Mutating a nanobody against an Aquimarina chagasin-domain protein

The surface this nanobody covers has two characters: an exposed loop edged with acidic and polar side chains, and beside it a hydrophobic patch formed largely by strands. It belongs to a proteinase inhibitor I42 chagasin domain-containing protein from Aquimarina. All structures here are models, and every effect on binding is a computed judgment of the modelled interface, never a measurement.

Target sequence: MKHIICIIFCILSLNTINAQDSTKVEAPKIITKLKLGQTLDFNSTSIKFLRVTEDSRCPSGVNCIWAGQAKLIIGIYENDTLKEEKELVFGVKGINPKRMEEVFTIDKKTIYGYTVSPYPKDKEKIAPENYYLELVVK

Starting nanobody: DVQLVESGGGVVQPGGSLRLSCVASGYGVNLLEMGWYRQAPGKEREKVAHISSSGTTYYADSAKGRFTISRDESKNTVYLQMNSLRPEDTAAYYCRAVRIEYLRPYWGQGTLVTVSS

Co-folded model of the target and the binder:
């Protein structure tokens, strides 16, 4: 009786482990890069990566107490007139669909900021001209 | 892929008119952000007019009141009607389309407009 109960409990534990291994299948993504200072122009509307205002992300290869974040400003222009400056905030490097930052909507499509790159490593500072924002459209 | 072919350029006297055409293939013009750009010799390329996929139009200050952008979905074509042409309108005119789903622009090869007396 005790040995049968132990075998059943071990089988249930294995089933739990198998459920965690089948987490996701991701569809292919189309990612567009927008460099710092670059404009994407949709004719009547355009967006520009204006500046990085904070990059406190914990570098790869460094131990940090805090994960940090990156903050950047996107300019949204209508007919070449600045309409809005929008702050985007990104946490720890990595893909998390729940953390995509909405930029704006045009013709029922929404442009999201997916992440900002490069990710910092070691003690190297990222030169401003090397920053780019990864965009996706849904 | 979207392909764009411009036509209708030529030589015209000041005060004259031209109609440029941009025929699109591979995608419907009503699903594209369409526009006209121009580049005069020694100058940077500049916006002239746009029409959004929803039909909203925009004109550069240099074009307002003289130029009209329109589209004909049945011919998959966007037009630029240019009236009251001036020597400073002399340029290569380019059609540009943006496919929003991929944030991807497409350019035509251009058509030359010369306004001279």
């Amino acid at each position: 009786m005790k040995h049968i109960i132990c075998i059943i409990f071990c089988i249930l534990s294995l089933n739990t482990i198998n459920a965690q291994d089948s987490t996701k299948v991701e569809a292919p993504k189309i990612i567009t890069k927008l460099k710092l200072g670059q404009t994407l122009d949709f004719n009547s509307t355009s967006i520009k990566f204006l500046r990085v205002t904070e990059d406190s992300r914990c570098p790869s290869g460094v131990n940090c107490i805090w994960a940090g974040q990156a903050k950047l400003i996107i300019g949204i222009y209508e007919n070449d007139t600045l309409k809005e400056e929008k702050e985007l905030v990104f946490g720890v490097k990595g893909i998390n669909p729940k953390r995509m930052e909405e930029v704006f909507t045009i013709d029922k499509k929404t442009i999201y900021g997916y992440t900002v790159s490069p990710y910092p490593k070691d003690k190297e500072k990222i030169a401003p001209e090397n920053y780019y924002l990864e965009l996706v459209v849904k | 892929d979207v392909q764009l072919v411009e036509s209708g350029g030529g030589v015209v006297q000041p005060g004259g008119s031209l109609r440029l055409s941009c025929v699109a293939s591979g995608y419907g013009v009503n699903l594209l952000e369409m526009g006209w750009y121009r580049q005069a010799p020694g100058k940077e390329r500049e916006k002239v007019a746009h029409i959004s996929s929803s039909g909203t139009t925009y004109y550069a200050d240099s074009a307002k009141g003289r130029f009209t952008i329109s589209r004909d979905e049945s011919k998959n074509t966007v037009y630029l009607q240019m009236n009251s042409l001036r020597p400073e309108d002399t340029a290569a005119y380019y059609c540009r389309a943006v496919r929003i789903e991929y944030l991807r622009p497409y350019w035509g090869q251009g058509t030359l407009v010369t306004v001279s007396s």

Residues are numbered sequentially along each chain, without an antibody numbering scheme. At the start, the binder's CDR1, CDR2 and framework hydrogen-bond to the target's loop around N43, and binder K47 forms salt bridges with target D41 and D80. CDR3 lies over target F42 and its hydrophobic neighbors. Each variant is built from and compared with the reference, the best design so far, which is initially this starting nanobody.

For the M34Y variant, the predicted strength of binding holds about steady. In CDR1, M34 hydrogen-bonds to target N43 through its backbone, whereas the tyrosine only grazes that residue. Binder E33 gains a bond to the backbone of target S44, while binder S53 loses its bond to target D107. These small trades may cancel, and the reference stays.

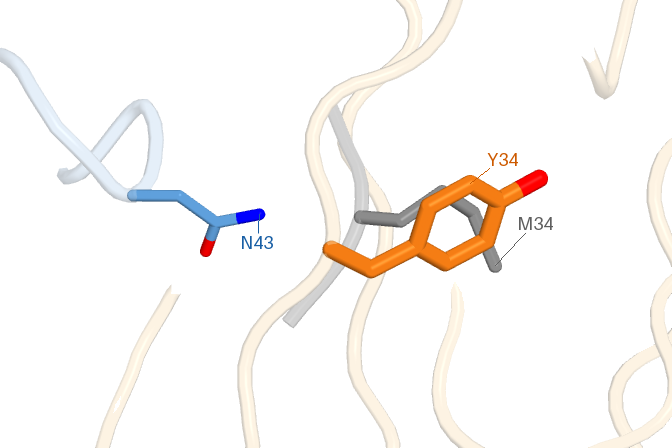
M34Y near target N43, with the old side chain gray, the new one orange and target residues blue, as in all the close-ups. Only one of the repeated predictions is pictured each time, with dashes for its possible hydrogen bonds; the description keeps to bonds found in a majority of the models.

Against the reference, the variant with M34T, H50Y and E101V loses on predicted affinity. It cannot be placed reliably on the target, so only the old contacts offer clues. H50, in CDR2, nestles against target N43 and S44 and bonds to their backbone, where a larger tyrosine may not fit. But M34's bond to target N43 and E101's packing on target K109 are also at stake.

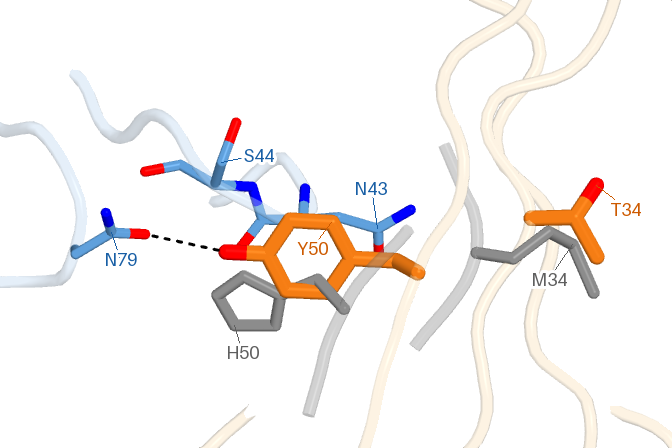
H50Y and M34T with target N43, S44 and N79.

A single mutation is made in CDR3: L103T. The predicted outcome is a decline in binding. The leucine sits among target T32, F42, I111, L135 and V137, and with threonine no dependable complex emerges. A shorter, more polar side chain probably fills this greasy hollow poorly.

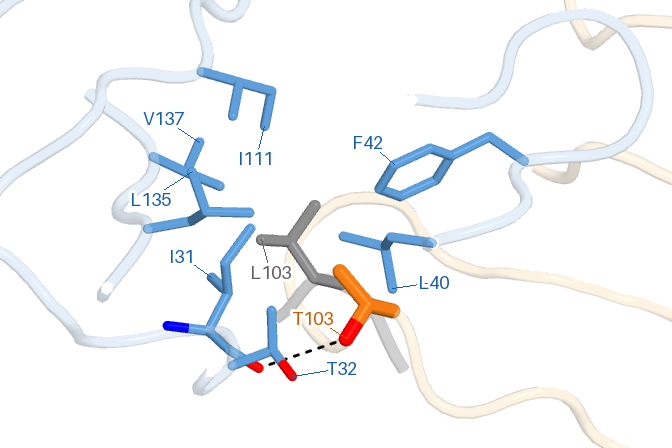
L103T among target T32, F42, I111, L135 and V137.

Swapped into the reference, S54V, V98A and L103I are expected to impair binding. S54, in CDR2, only brushes target D107, while V98 and L103 both rest on target F42. Isoleucine is as hydrophobic as leucine but branches nearer the backbone, as threonine does, so shape may matter at 103. With three mutations and an uncertain placement, that remains a guess.

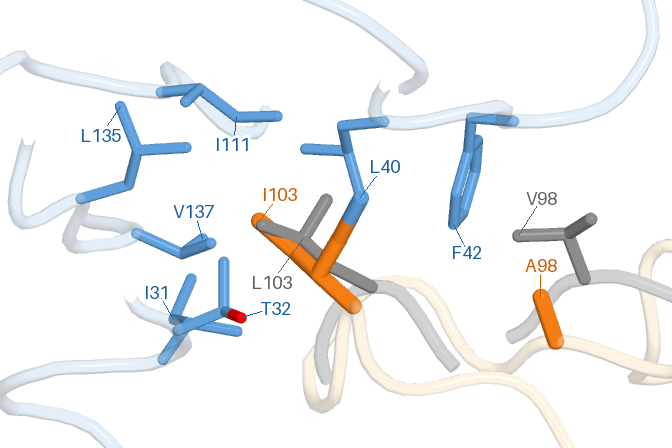
L103I and V98A with target residues including T32, F42 and I111.

For the R96Y variant, the modelled strength of binding shrinks. R96, at the base of CDR3, lies against target D41 and hydrogen-bonds to its backbone and to target N43. The tyrosine version finds no convincing position. A flexible, positive side chain plausibly suits this acidic spot better than a rigid, neutral ring.

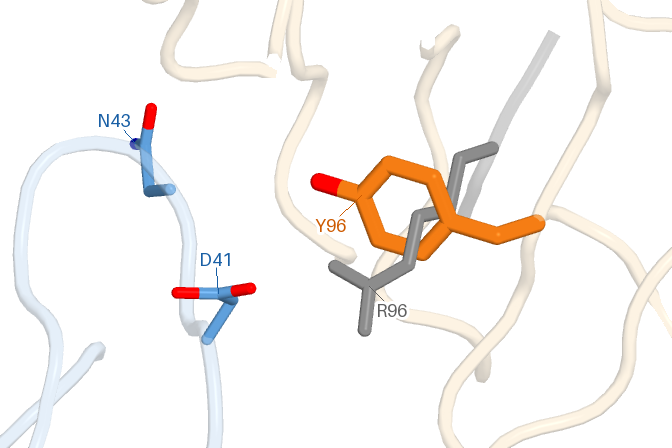
R96Y beside target D41 and N43.

The variant with L31A, E33S and S52D roughly ties the reference on predicted affinity and is not kept. Binder position 31 makes no lasting contact with either side chain, and position 52 only skims target S44. Serine at 33 keeps the backbone bond to target N43, adds another bond to it, and removes a negative charge near target D107. Binder H50, however, loses its bond to the backbone of target N43, perhaps offsetting any benefit.

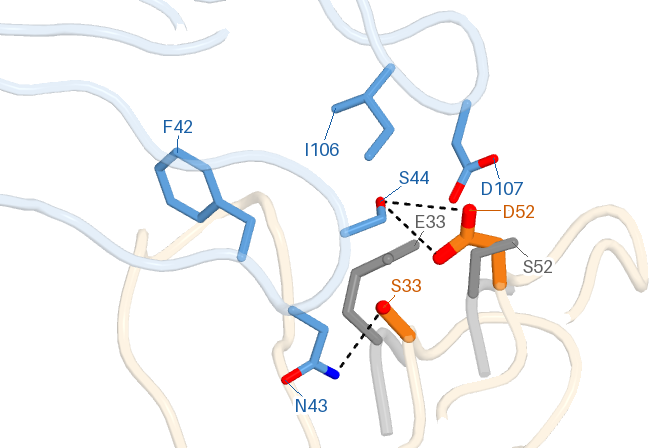
E33S and S52D with target residues including N43, S44 and D107.

The next mutation is E101F, in CDR3, and the computed outcome is weaker binding. E101 packs against target K109, and the variant's placement is unreliable. Phenylalanine gives up a charge that complements the lysine and adds bulk, either of which could be the cost.

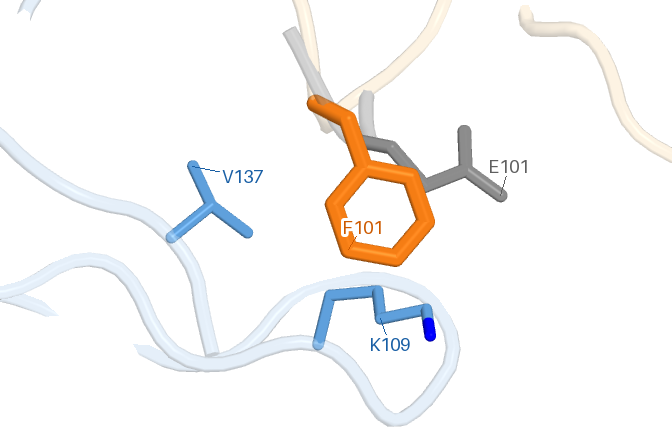
E101F, laid onto the earlier design's pose, with target K109 and V137.

Introduced together, G35P, S53Y and V98I are predicted to impair binding, and they leave no trustworthy model of the complex. G35 lightly touches target N43, S53 hydrogen-bonds to target D107, and V98 packs on target F42. Proline could distort the strand where glycine stood, and the other two mutations add bulk at the interface. Their effects cannot be separated.

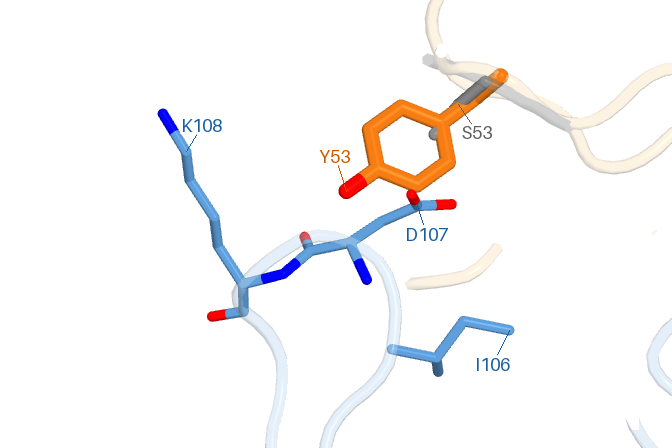
S53Y, laid onto the earlier design's pose, with target I106, D107 and K108.

For the variant with M34Y, R104E and P105M, the predicted strength of binding grows. In CDR3, neither R104 nor P105 has a steady contact, but M105 now packs on target F42 and E104 grazes it. Y34 repeats the trades seen earlier, including binder E33's new bond to the backbone of target S44. Because M34Y alone made little difference, the CDR3 pair is the likelier source of the gain, perhaps through methionine covering the aromatic ring. All three mutations enter the reference.

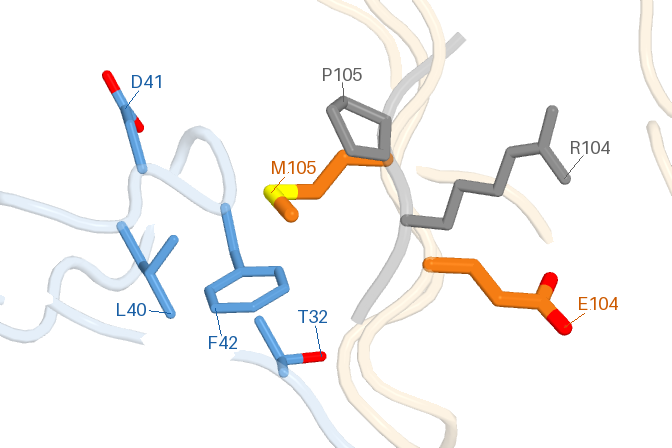
P105M and R104E with target T32, L40, D41 and F42.

Against this new reference, the E33T variant loses on computed affinity. E33 now packs along target N43 and S44, bonding to the former through its own backbone and to both the backbone and side chain of the latter. The variant cannot be positioned with confidence. Threonine may be too short to preserve the S44 bonds, which did not yet exist when serine was tolerated here.

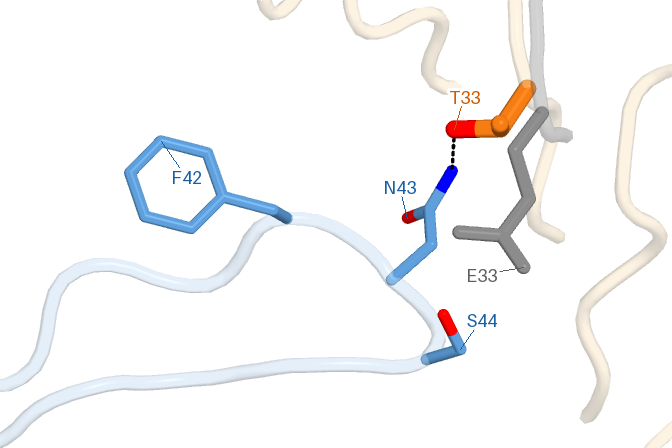
E33T beside target F42, N43 and S44.

A mutation is made at the base of CDR3: R96K. The predicted outcome is an improvement in binding. Arginine and lysine both hydrogen-bond to the backbone of target D41, so the contacts do not explain the gain. Lysine retains the positive charge that tyrosine lacked, and its smaller tip may fit more easily. R96K is carried forward.

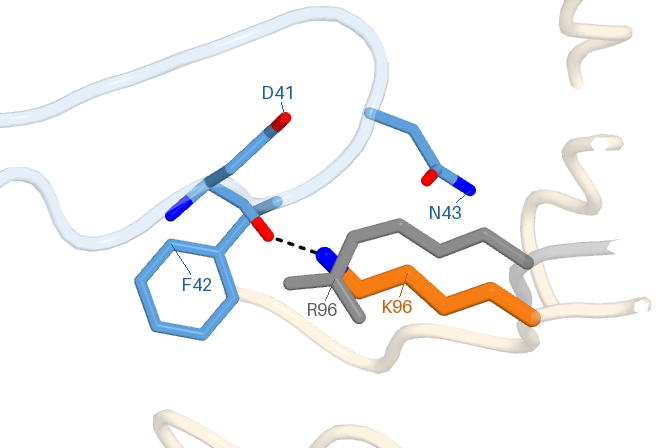
R96K with target D41, F42 and N43.

Swapped into the reference, V98N, E104W and M105W are predicted to impair binding severely. Yet contacts multiply. N98 keeps valine's packing on target F42 and N43 and adds hydrogen bonds to them, W104 reaches target I30, and W105 touches target T32 as well as F42. The contacts do not account for the loss, though two bulky rings might strain the loop, or a polar amide might be costly to bury. More contact need not mean a better design.

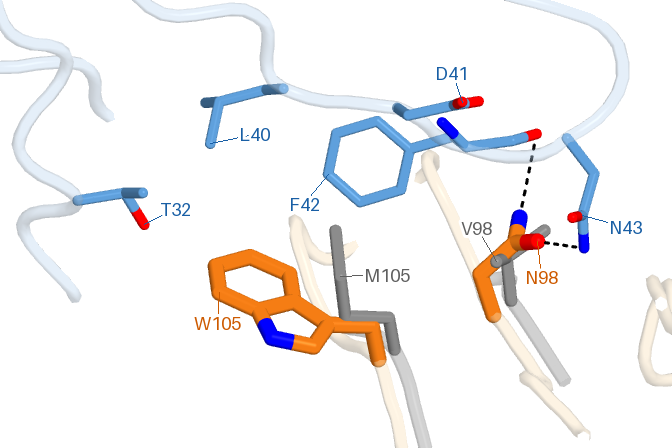
M105W and V98N with target residues including T32, F42 and N43.

For E33T, now tested with K96 in place, the modelled strength of binding shrinks sharply. Threonine bonds to target N43 but loses glutamate's bonds to target S44. The binder shifts, and although its M105 reaches target L40, its I100 comes away from target T45 and F104. This suggests that the S44 bonds help hold the whole nanobody in register, including CDR3.

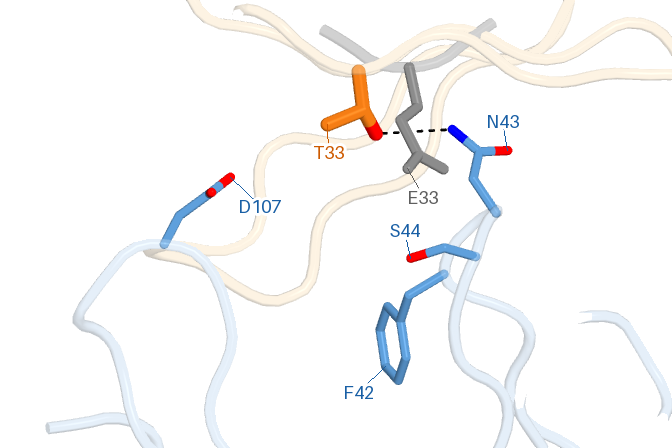
E33T with target F42, N43, S44 and D107.

Against the reference, the variant with L31A, S53K and V98A wins on predicted affinity. Binder S53 had no steady contact left, whereas K53 forms a salt bridge with target D107. A98 stays on target F42 but no longer packs on N43, binder M105 extends to target L40, and position 31 still has no steady partner. The new charge pair is an appealing explanation, but no variant isolates it. All three mutations are kept, including V98A, which earlier belonged to a losing combination.

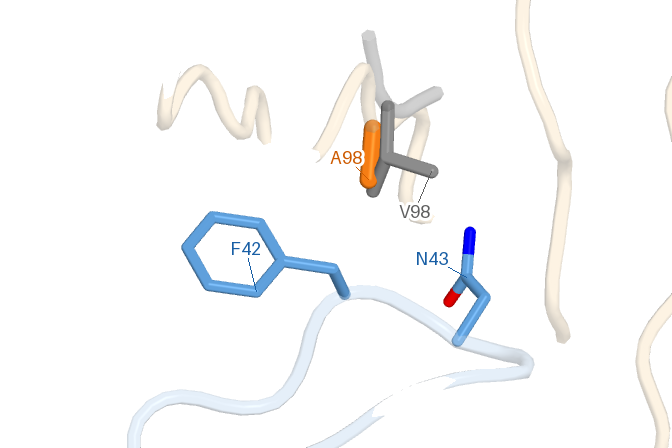
V98A beside target F42 and N43.

Three mutations are made together: E33S, K96R and E104K. The predicted outcome is a steep decline, with no reliable placement. Serine probably cannot maintain E33's bonds to target S44. K96, which by now forms a salt bridge with target D41, reverts to the less favored arginine, and the charge flips at 104, a position that only brushes target F42. Any of these could contribute.

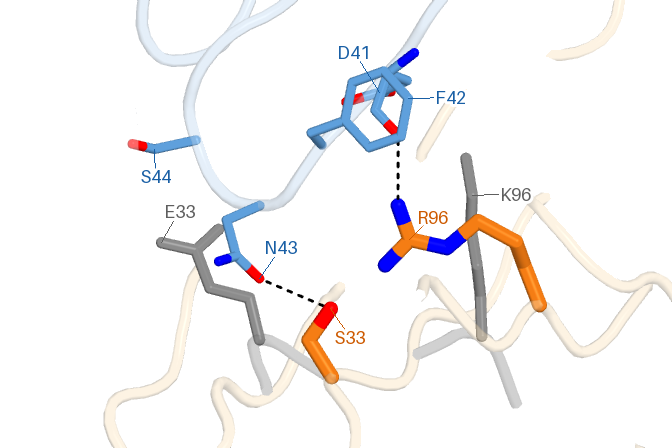
K96R and E33S with target D41, F42, N43 and S44.

Swapped into the reference, H50L, A97G and I100E are expected to impair binding greatly, and the modelled complex becomes uncertain. I100 lies among target F42, T45, F104, I106 and I111, where a carboxylate would be costly to bury. That is a strong suspect, but leucine also cannot make H50's hydrogen bond to target N79, and glycine may loosen CDR3 where A97 skims target N43.

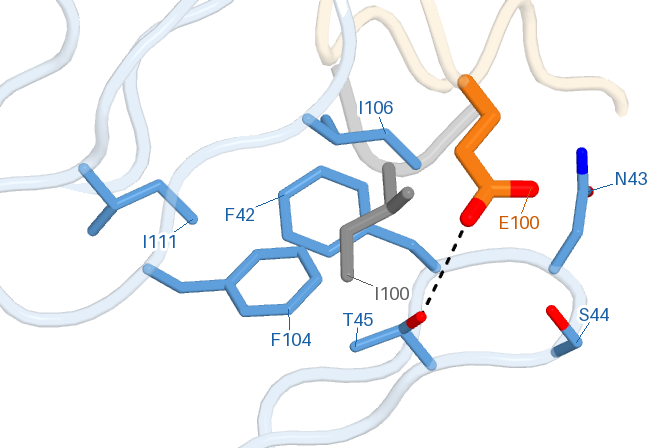
I100E among target residues including F42, T45, F104, I106 and I111.

For the S52D variant, the predicted strength of binding persists about unchanged. Neither serine nor aspartate holds a contact with the target from this CDR2 position, which fits the indifference. The reference stays.

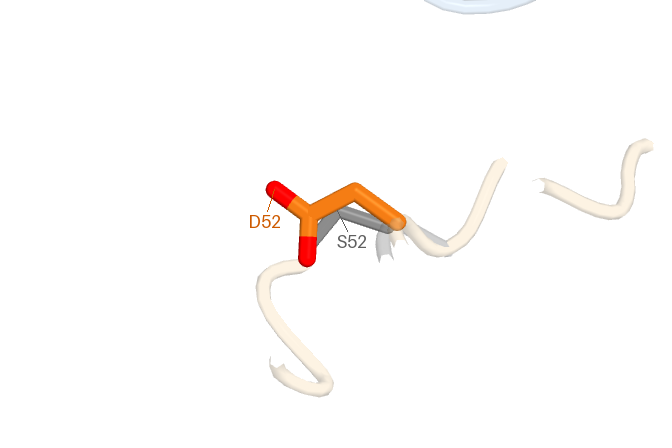
S52D, with the old binder laid onto the new pose and no target residue close enough to be drawn.

The best design overall carries L31A, M34Y, S53K, R96K, V98A, R104E and P105M. It is predicted to bind far better than the starting nanobody, although confidence in its modelled interface is only moderate.

Final nanobody: DVQLVESGGGVVQPGGSLRLSCVASGYGVNALEYGWYRQAPGKEREKVAHISKSGTTYYADSAKGRFTISRDESKNTVYLQMNSLRPEDTAAYYCKAARIEYLEMYWGQGTLVTVSS

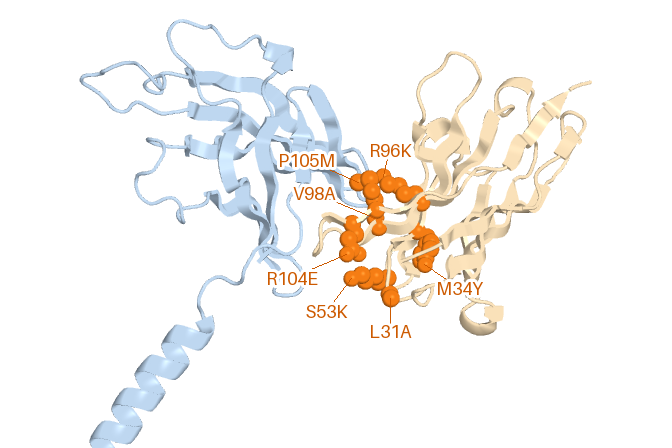
The whole final complex, with the target pale blue, the binder pale orange and the side chains that differ from the start as orange spheres.

For this target, the predictions favor hydrophobic side chains of moderate size around its F42. Binder L103 reaches toward target I111, L135 and V137, binder I100 covers target F104 and I106, and binder M105 lies on target L40 and F42, with a small alanine sufficing at 98. Along the acidic edge they favor lysines: binder K96 at target D41, binder K47 at target D41 and D80, and binder K53 at target D107. The target's N43 and S44 loop is held by polar partners, binder E33, Y37 and H50, and binder E101 is best left beside target K109. Of these, Y37 and K47 are never mutated, and several others change only in combinations, so their roles rest largely on the modelled contacts.

The predictions argue against threonine at binder positions 33 and 103, and against aromatic rings at 96 and 101. Less certainly, because the evidence comes from combined mutations, they also discourage a charge at 100, a polar residue at 98 and paired tryptophans at 104 and 105.